Scientist: The target is a NifB/NifX family molybdenum-iron cluster-binding protein from Aminiphilus, possibly just one domain: MIAVSAEEAHASSDVSSRFARAPFVLLFSDEGVFSEALVGEGGVDSGAGGTMVRKLAERGVTDVLLPQVGPKAGAALAAAGMHAWGLFGDAWSAERAVRAFLAGELREMPL

The starting design is a 70-residue minibinder: MSELVREAEDMAIIVEILRARYQRAVREGGGPGSPRARRVLRIRNRARRFLGRLRREVREEEAREAAANQ

Predicted complex (target, then binder):
Amino acid sequence: MIAVSAEEAHASSDVSSRFARAPFVLLFSDEGVFSEALVGEGGVDSGAGGTMVRKLAERGVTDVLLPQVGPKAGAALAAAGMHAWGLFGDAWSAERAVRAFLAGELREMPL
Amino acid sequence: MSELVREAEDMAIIVEILRARYQRAVREGGGPGSPRARRVLRIRNRARRFLGRLRREVREEEAREAAANQ
């Protein structure tokens, strides 16, 4: 499963820079088919990154596509054995991000 | 304190998920010595060490709070 932080609960949504506190996190199959939208952890006071990583792990996520990752979320991703891929530059849609990932066009972010 | 406890609880669930993944990798990958099983084992061991650090921090915070109440 591939995860993408998003502003809306649909595959063509703009990517959100706020990973765990994004309005949604969208799940795609390894073939790039939209599967599920998770509501972000924006309502929790602390620990949103770890909670989101747990929920992604429960759903078999191995790869996360996002513009940036903070040190706490990065530590949780690394501990879960997930890979983060950078969405640098201009605005991205979730579908575009997934296509770029499957085409091998994204660079892995060190965690 | 509640942040540390939540972080430890979430990481404990992740460690259990990785344990199940390791067991699958052993079954499907031809045993515990296979490259797939060894890779998953390394990930699980890293997660277990991280969980250990979180749990130690929880105990240390509890001790500091107990000492402050004397």

Where do they meet?

Colleague: Mainly on two helical stretches of the target, G50 to E58 and K72 to A80, with loop residues S46 and G81 alongside. The binder's first helix supplies most contacts, and its second lies against A78, A79 and G81. All structures and outcomes here are computed, with no binder made or measured.

Scientist: Each variant builds on the best design so far, the baseline. What about mutating the binder from R to E at position 6 and D to E at position 10?

Colleague: That is predicted to be strongly deleterious, with no reliable pose. In the baseline, R6 hydrogen-bonds to target S46, while D10 hydrogen-bonds to target T51 and forms a salt bridge with R54. Reversing the charge at 6 or lengthening the acid at 10 could disturb this network.

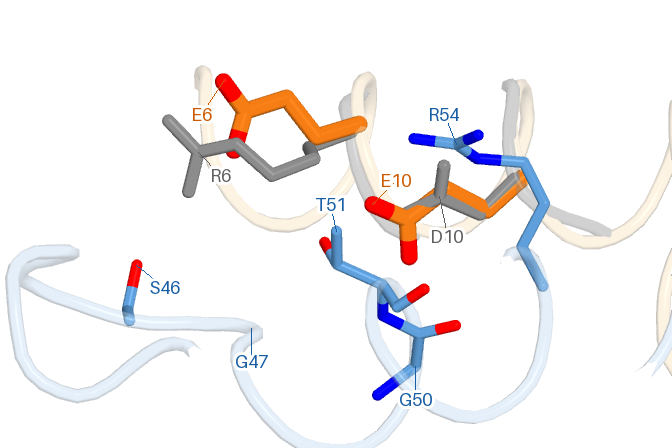
R to E at 6 and D to E at 10, overlaid on the baseline pose near S46, T51 and R54, with old side chains gray, new ones orange and target residues blue. In every panel, a dashed line is a polar contact in that particular model; some don't hold up in repeat predictions, and the text doesn't count them.

Scientist: L to Q at position 18 and F to D at position 50?

Colleague: Expect these to hurt badly, as no convincing complex emerges. F50 rests on target A79, and L18 grazes A79 and A80. Alanine methyl groups offer polar side chains no hydrogen bonds, which may explain it.

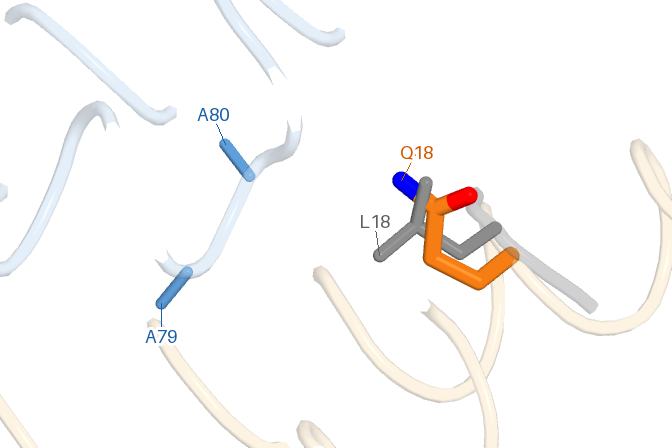
L to Q at 18, overlaid near target A79 and A80.

Scientist: D to E at position 10 with F to Y at position 50?

Colleague: This is predicted to improve binding and becomes the baseline. E10 loses the hydrogen bond to target T51's backbone but keeps another to T51, plus the R54 salt bridge. Y50 reaches target A75 as well as A79, and binder M11 gains A76. Broader packing may be the benefit, though neither mutation is isolated. Since E10 is tolerated here, suspicion for the earlier loss falls on E6.

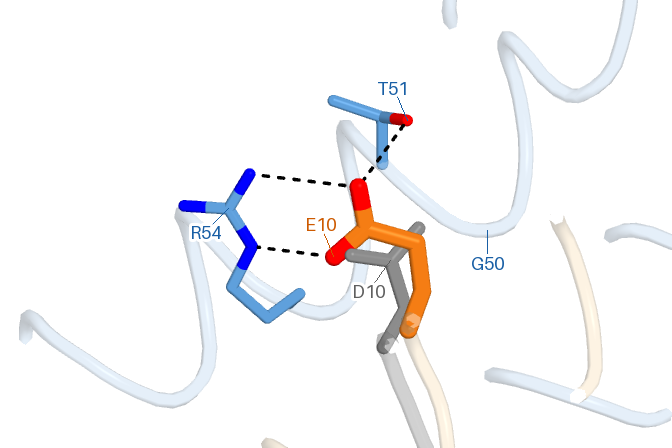
D to E at 10, beside target G50, T51 and R54.

Scientist: E to R at position 10 and I to M at position 43?

Colleague: Binding is predicted to suffer greatly, and the pose becomes uncertain. R10 would put a positive charge beside target R54, probably trading attraction for repulsion. Replacing I43 may also disturb packing on target G81.

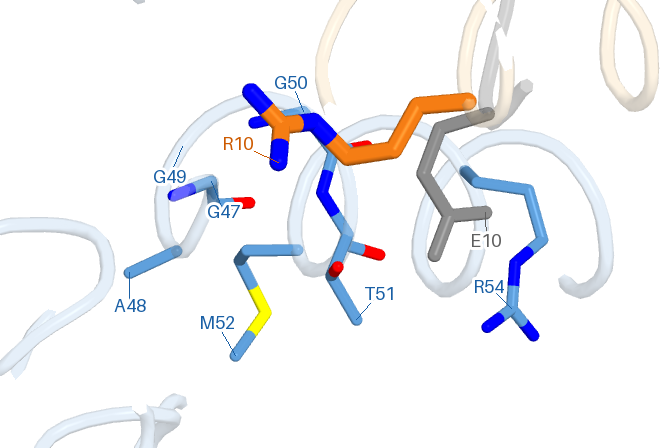
E to R at 10, overlaid near target G50, T51 and R54.

Scientist: E to T at position 3 and E to I at position 10?

Colleague: The pair is predicted to be highly deleterious, leaving no dependable pose. It removes the acids from two salt bridges, E3 to target K72 and E10 to target R54. Neither replacement is charged.

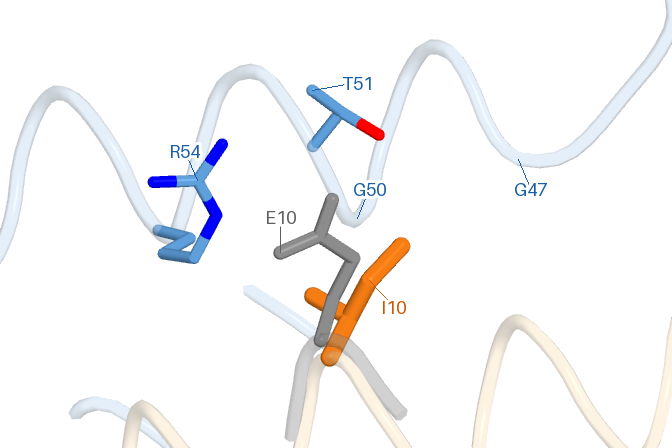
E to I at 10, beside target G50, T51 and R54.

Scientist: E to D at position 10 and R to V at position 21?

Colleague: They are expected to hurt severely, with no clear placement of the binder. The starting design accommodates D10, so I suspect position 21. In this baseline, R21 hydrogen-bonds to the backbone of target A57, which valine's side chain cannot do.

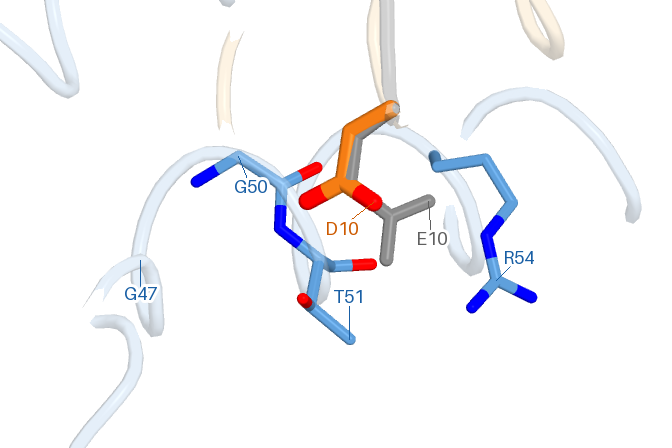
E to D at 10, overlaid near target T51 and R54.

Scientist: E to Y at position 10 and R to L at position 21?

Colleague: That is predicted to impair binding sharply, and no trustworthy pose remains. Bulky, neutral tyrosine cannot form the salt bridge with target R54, and leucine cannot supply the hydrogen bond to A57. Either loss could matter.

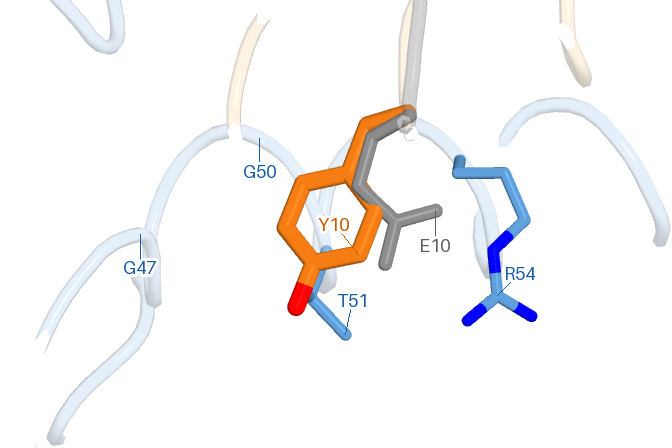
E to Y at 10, overlaid near target T51 and R54.

Scientist: E to D at position 10 and Y to L at position 50?

Colleague: This is predicted to be deleterious, although the complex holds. D10 keeps the salt bridge and regains the bond to target T51's backbone, and E3 adds a hydrogen bond to target S46. But L50 only brushes target A75 and A79, and M11 loses A76. The extra hydrogen bonds apparently do not make up for thinner packing.

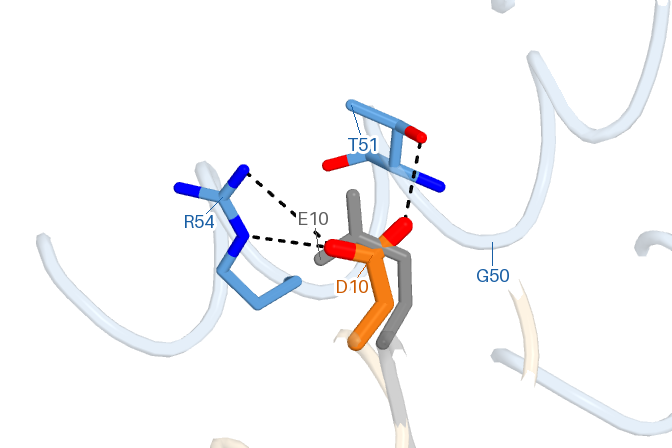
E to D at 10, beside target G50, T51 and R54.

Scientist: I to W at position 14 and A to V at position 47?

Colleague: These are expected to hurt greatly, giving no credible pose. I14 sits against target V53, R54 and A80, while A47 skims A79. Both replacements are larger, so crowding is plausible.

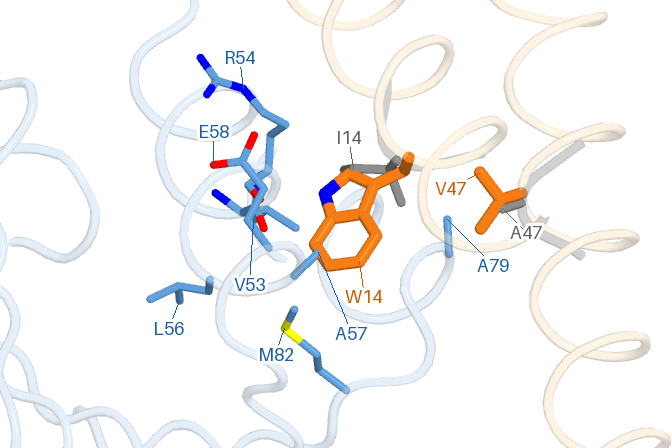
I to W at 14 and A to V at 47, overlaid near target V53, R54, A57 and A79.

Scientist: E to D at position 10 and R to L at position 21?

Colleague: The predicted effect is strongly deleterious, without a settled pose. D10 can maintain the interface in designs that keep R21, so losing the arginine and its bond to target A57 is the likelier cause.

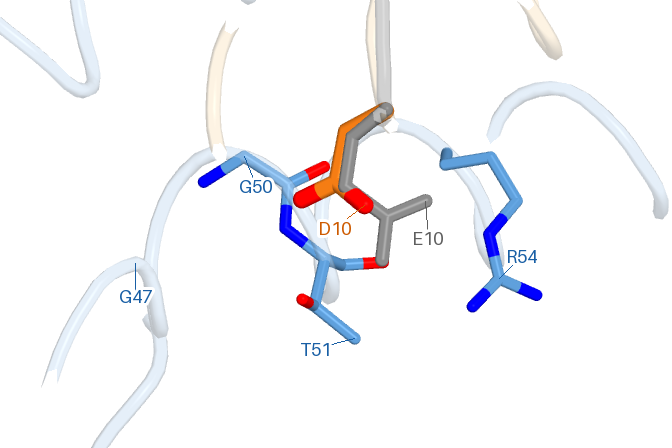
E to D at 10, overlaid near target G50, T51 and R54.

Scientist: V to A at position 5 and R to E at position 53?

Colleague: This variant is predicted to be beneficial, and both mutations carry forward. Neither binder position touches the target consistently, before or after, so contacts don't explain the gain. Alanine's preference for helices or the shift in charge might contribute.

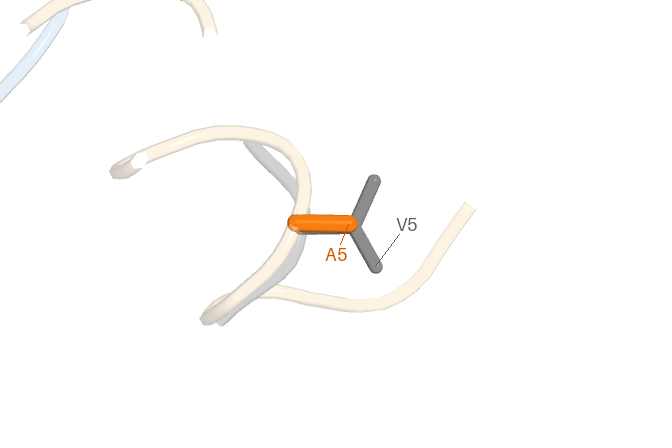
V to A at 5, with no target residue close enough to draw.

Scientist: E to H at position 10 and M to L at position 11?

Colleague: Together they are predicted to impair binding severely, leaving the pose in doubt. Histidine lacks the negative charge that pairs with target R54. Branched leucine may also fit target A76 and A79 less well than flexible methionine.

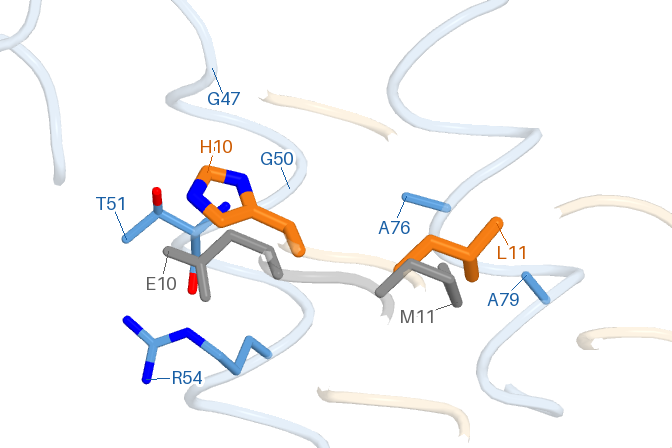
E to H at 10 and M to L at 11, near target T51, R54, A76 and A79.

Scientist: E to L at position 10 and I to R at position 43?

Colleague: They are expected to hurt a great deal, and no reliable complex forms. Leucine gives up the polar links to target T51 and R54, while arginine brings charge to where I43 lies against target G81.

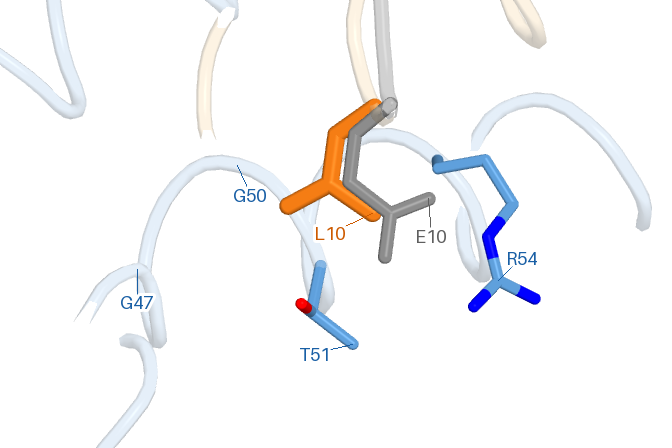
E to L at 10, overlaid near target T51 and R54.

Scientist: I to A at position 17 and R to M at position 46?

Colleague: A large loss of binding is predicted, with no firm pose. I17 covers target A57 and E58, and alanine is probably too short to do so. R46 lies along target A78 and A79, so its replacement may contribute too.

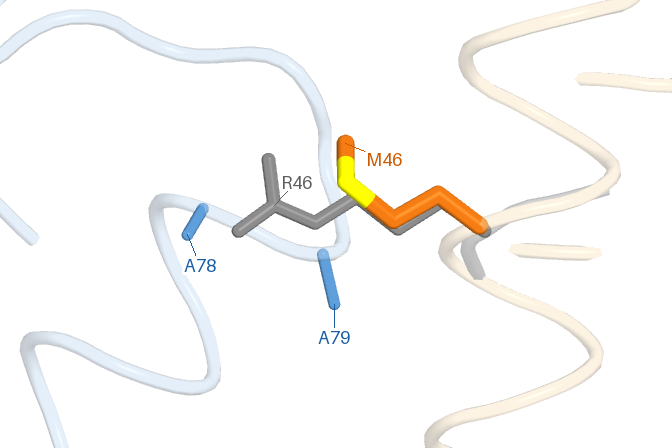
R to M at 46, overlaid near target A78 and A79.

Scientist: I to V at position 14 and Q to R at position 23?

Colleague: These are expected to help, and they join the baseline. V14 retains target R54 and A80 and contacts A57 instead of V53. A smaller side chain may let the helices fit together better. Position 23 has no lasting target contact either way, but an indirect contribution remains possible.

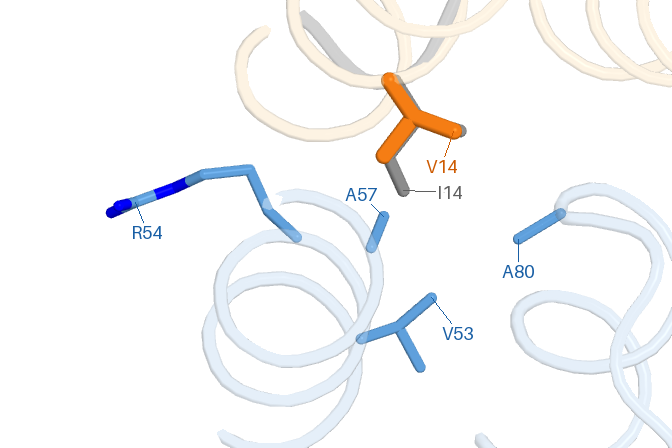
I to V at 14, among target V53, R54, A57 and A80.

Scientist: E to Q at position 3 and A to K at position 47?

Colleague: This is predicted to be very deleterious, with no well-defined pose. Glutamine resembles E3 in shape but cannot form its salt bridge with target K72. Lysine puts bulk and charge where A47 just reaches target A79.

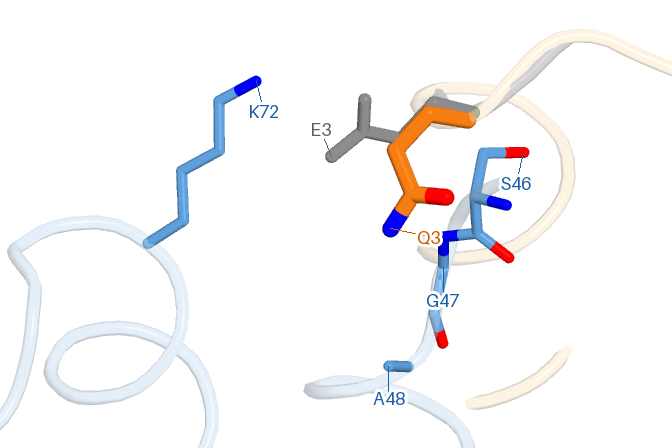
E to Q at 3, overlaid near target S46 and K72.

Scientist: L to Q at position 18 and A to D at position 47?

Colleague: Binding is predicted to be heavily impaired, and the binder finds no convincing placement. L18 and A47 touch target A79 only lightly, but polar replacements could be costly to bury there or could disrupt the binder's own packing.

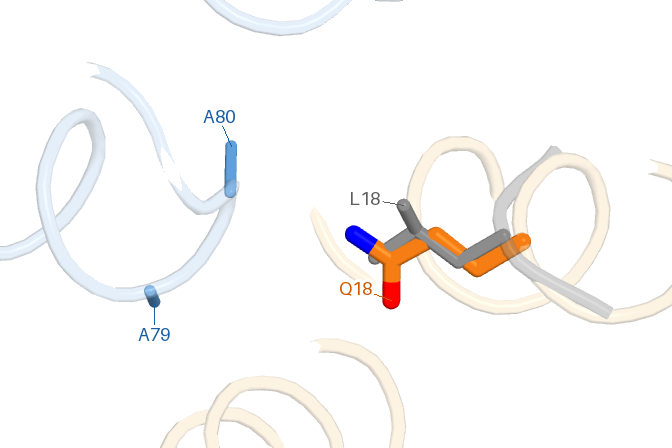
L to Q at 18, overlaid near target A79 and A80.

Scientist: E to L at position 9 and R to E at position 21?

Colleague: Expect that to hurt substantially, with the pose unresolved. E9 has no regular target contact, whereas R21 bonds to target A57's backbone. Glutamate cannot donate that hydrogen bond and might be repelled by nearby target E58.

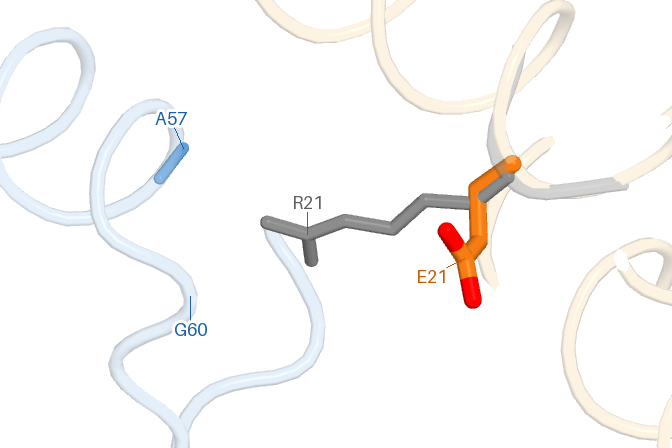
R to E at 21, overlaid near target A57 and G60.

Scientist: E to Y at position 10 and M to L at position 11?

Colleague: The combination is predicted to be strongly deleterious, yielding no dependable pose. It removes the charge partner of target R54 and changes the side chain covering A76 and A79, so the two effects cannot be separated.

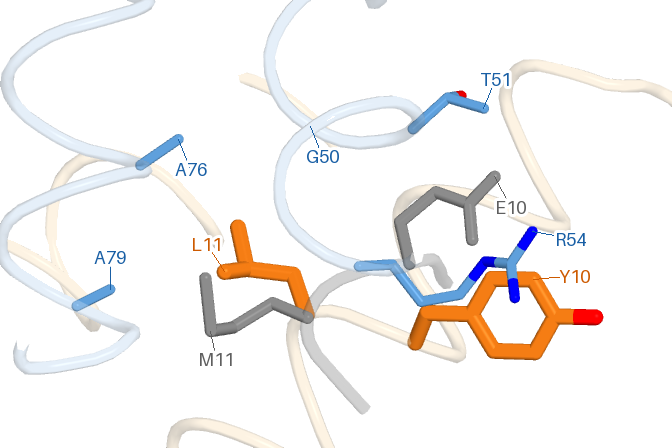
E to Y at 10 and M to L at 11, near target T51, R54, A76 and A79.

Scientist: Which design is best overall?

Colleague: The one carrying A5, E10, V14, R23, Y50 and E53. It has a confidently modelled interface and is predicted to bind far better than the start: MSELAREAEEMAIVVEILRARYRRAVREGGGPGSPRARRVLRIRNRARRYLGELRREVREEEAREAAANQ

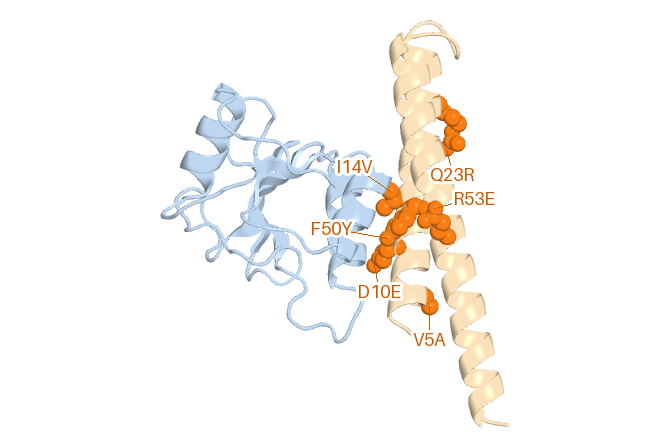
The final complex, with the target pale blue, the binder pale orange and side chains that differ from the start as orange spheres.

Scientist: So what does this target want from a binder?

Colleague: The predictions favor a nonpolar center bordered by specific polar contacts. They favor acids at binder positions 10 and 3, facing target R54 and K72, and arginines at 21 and 6, meeting A57's backbone and the S46–G47 loop. Compact hydrophobic residues at 13, 14 and 17 suit the stretch from R54 to E58. M11 and an aromatic at 50, tyrosine in the best design, cover the alanine patch around A79, with R46 and I43 alongside at A78 and G81.

Because the mutations come in pairs, each preference is an inference. Still, the predictions argue against removing those acids or arginines, adding bulk at 14 or 47, shrinking 17, or placing polar replacements at 18 and 47 or an acid at 50.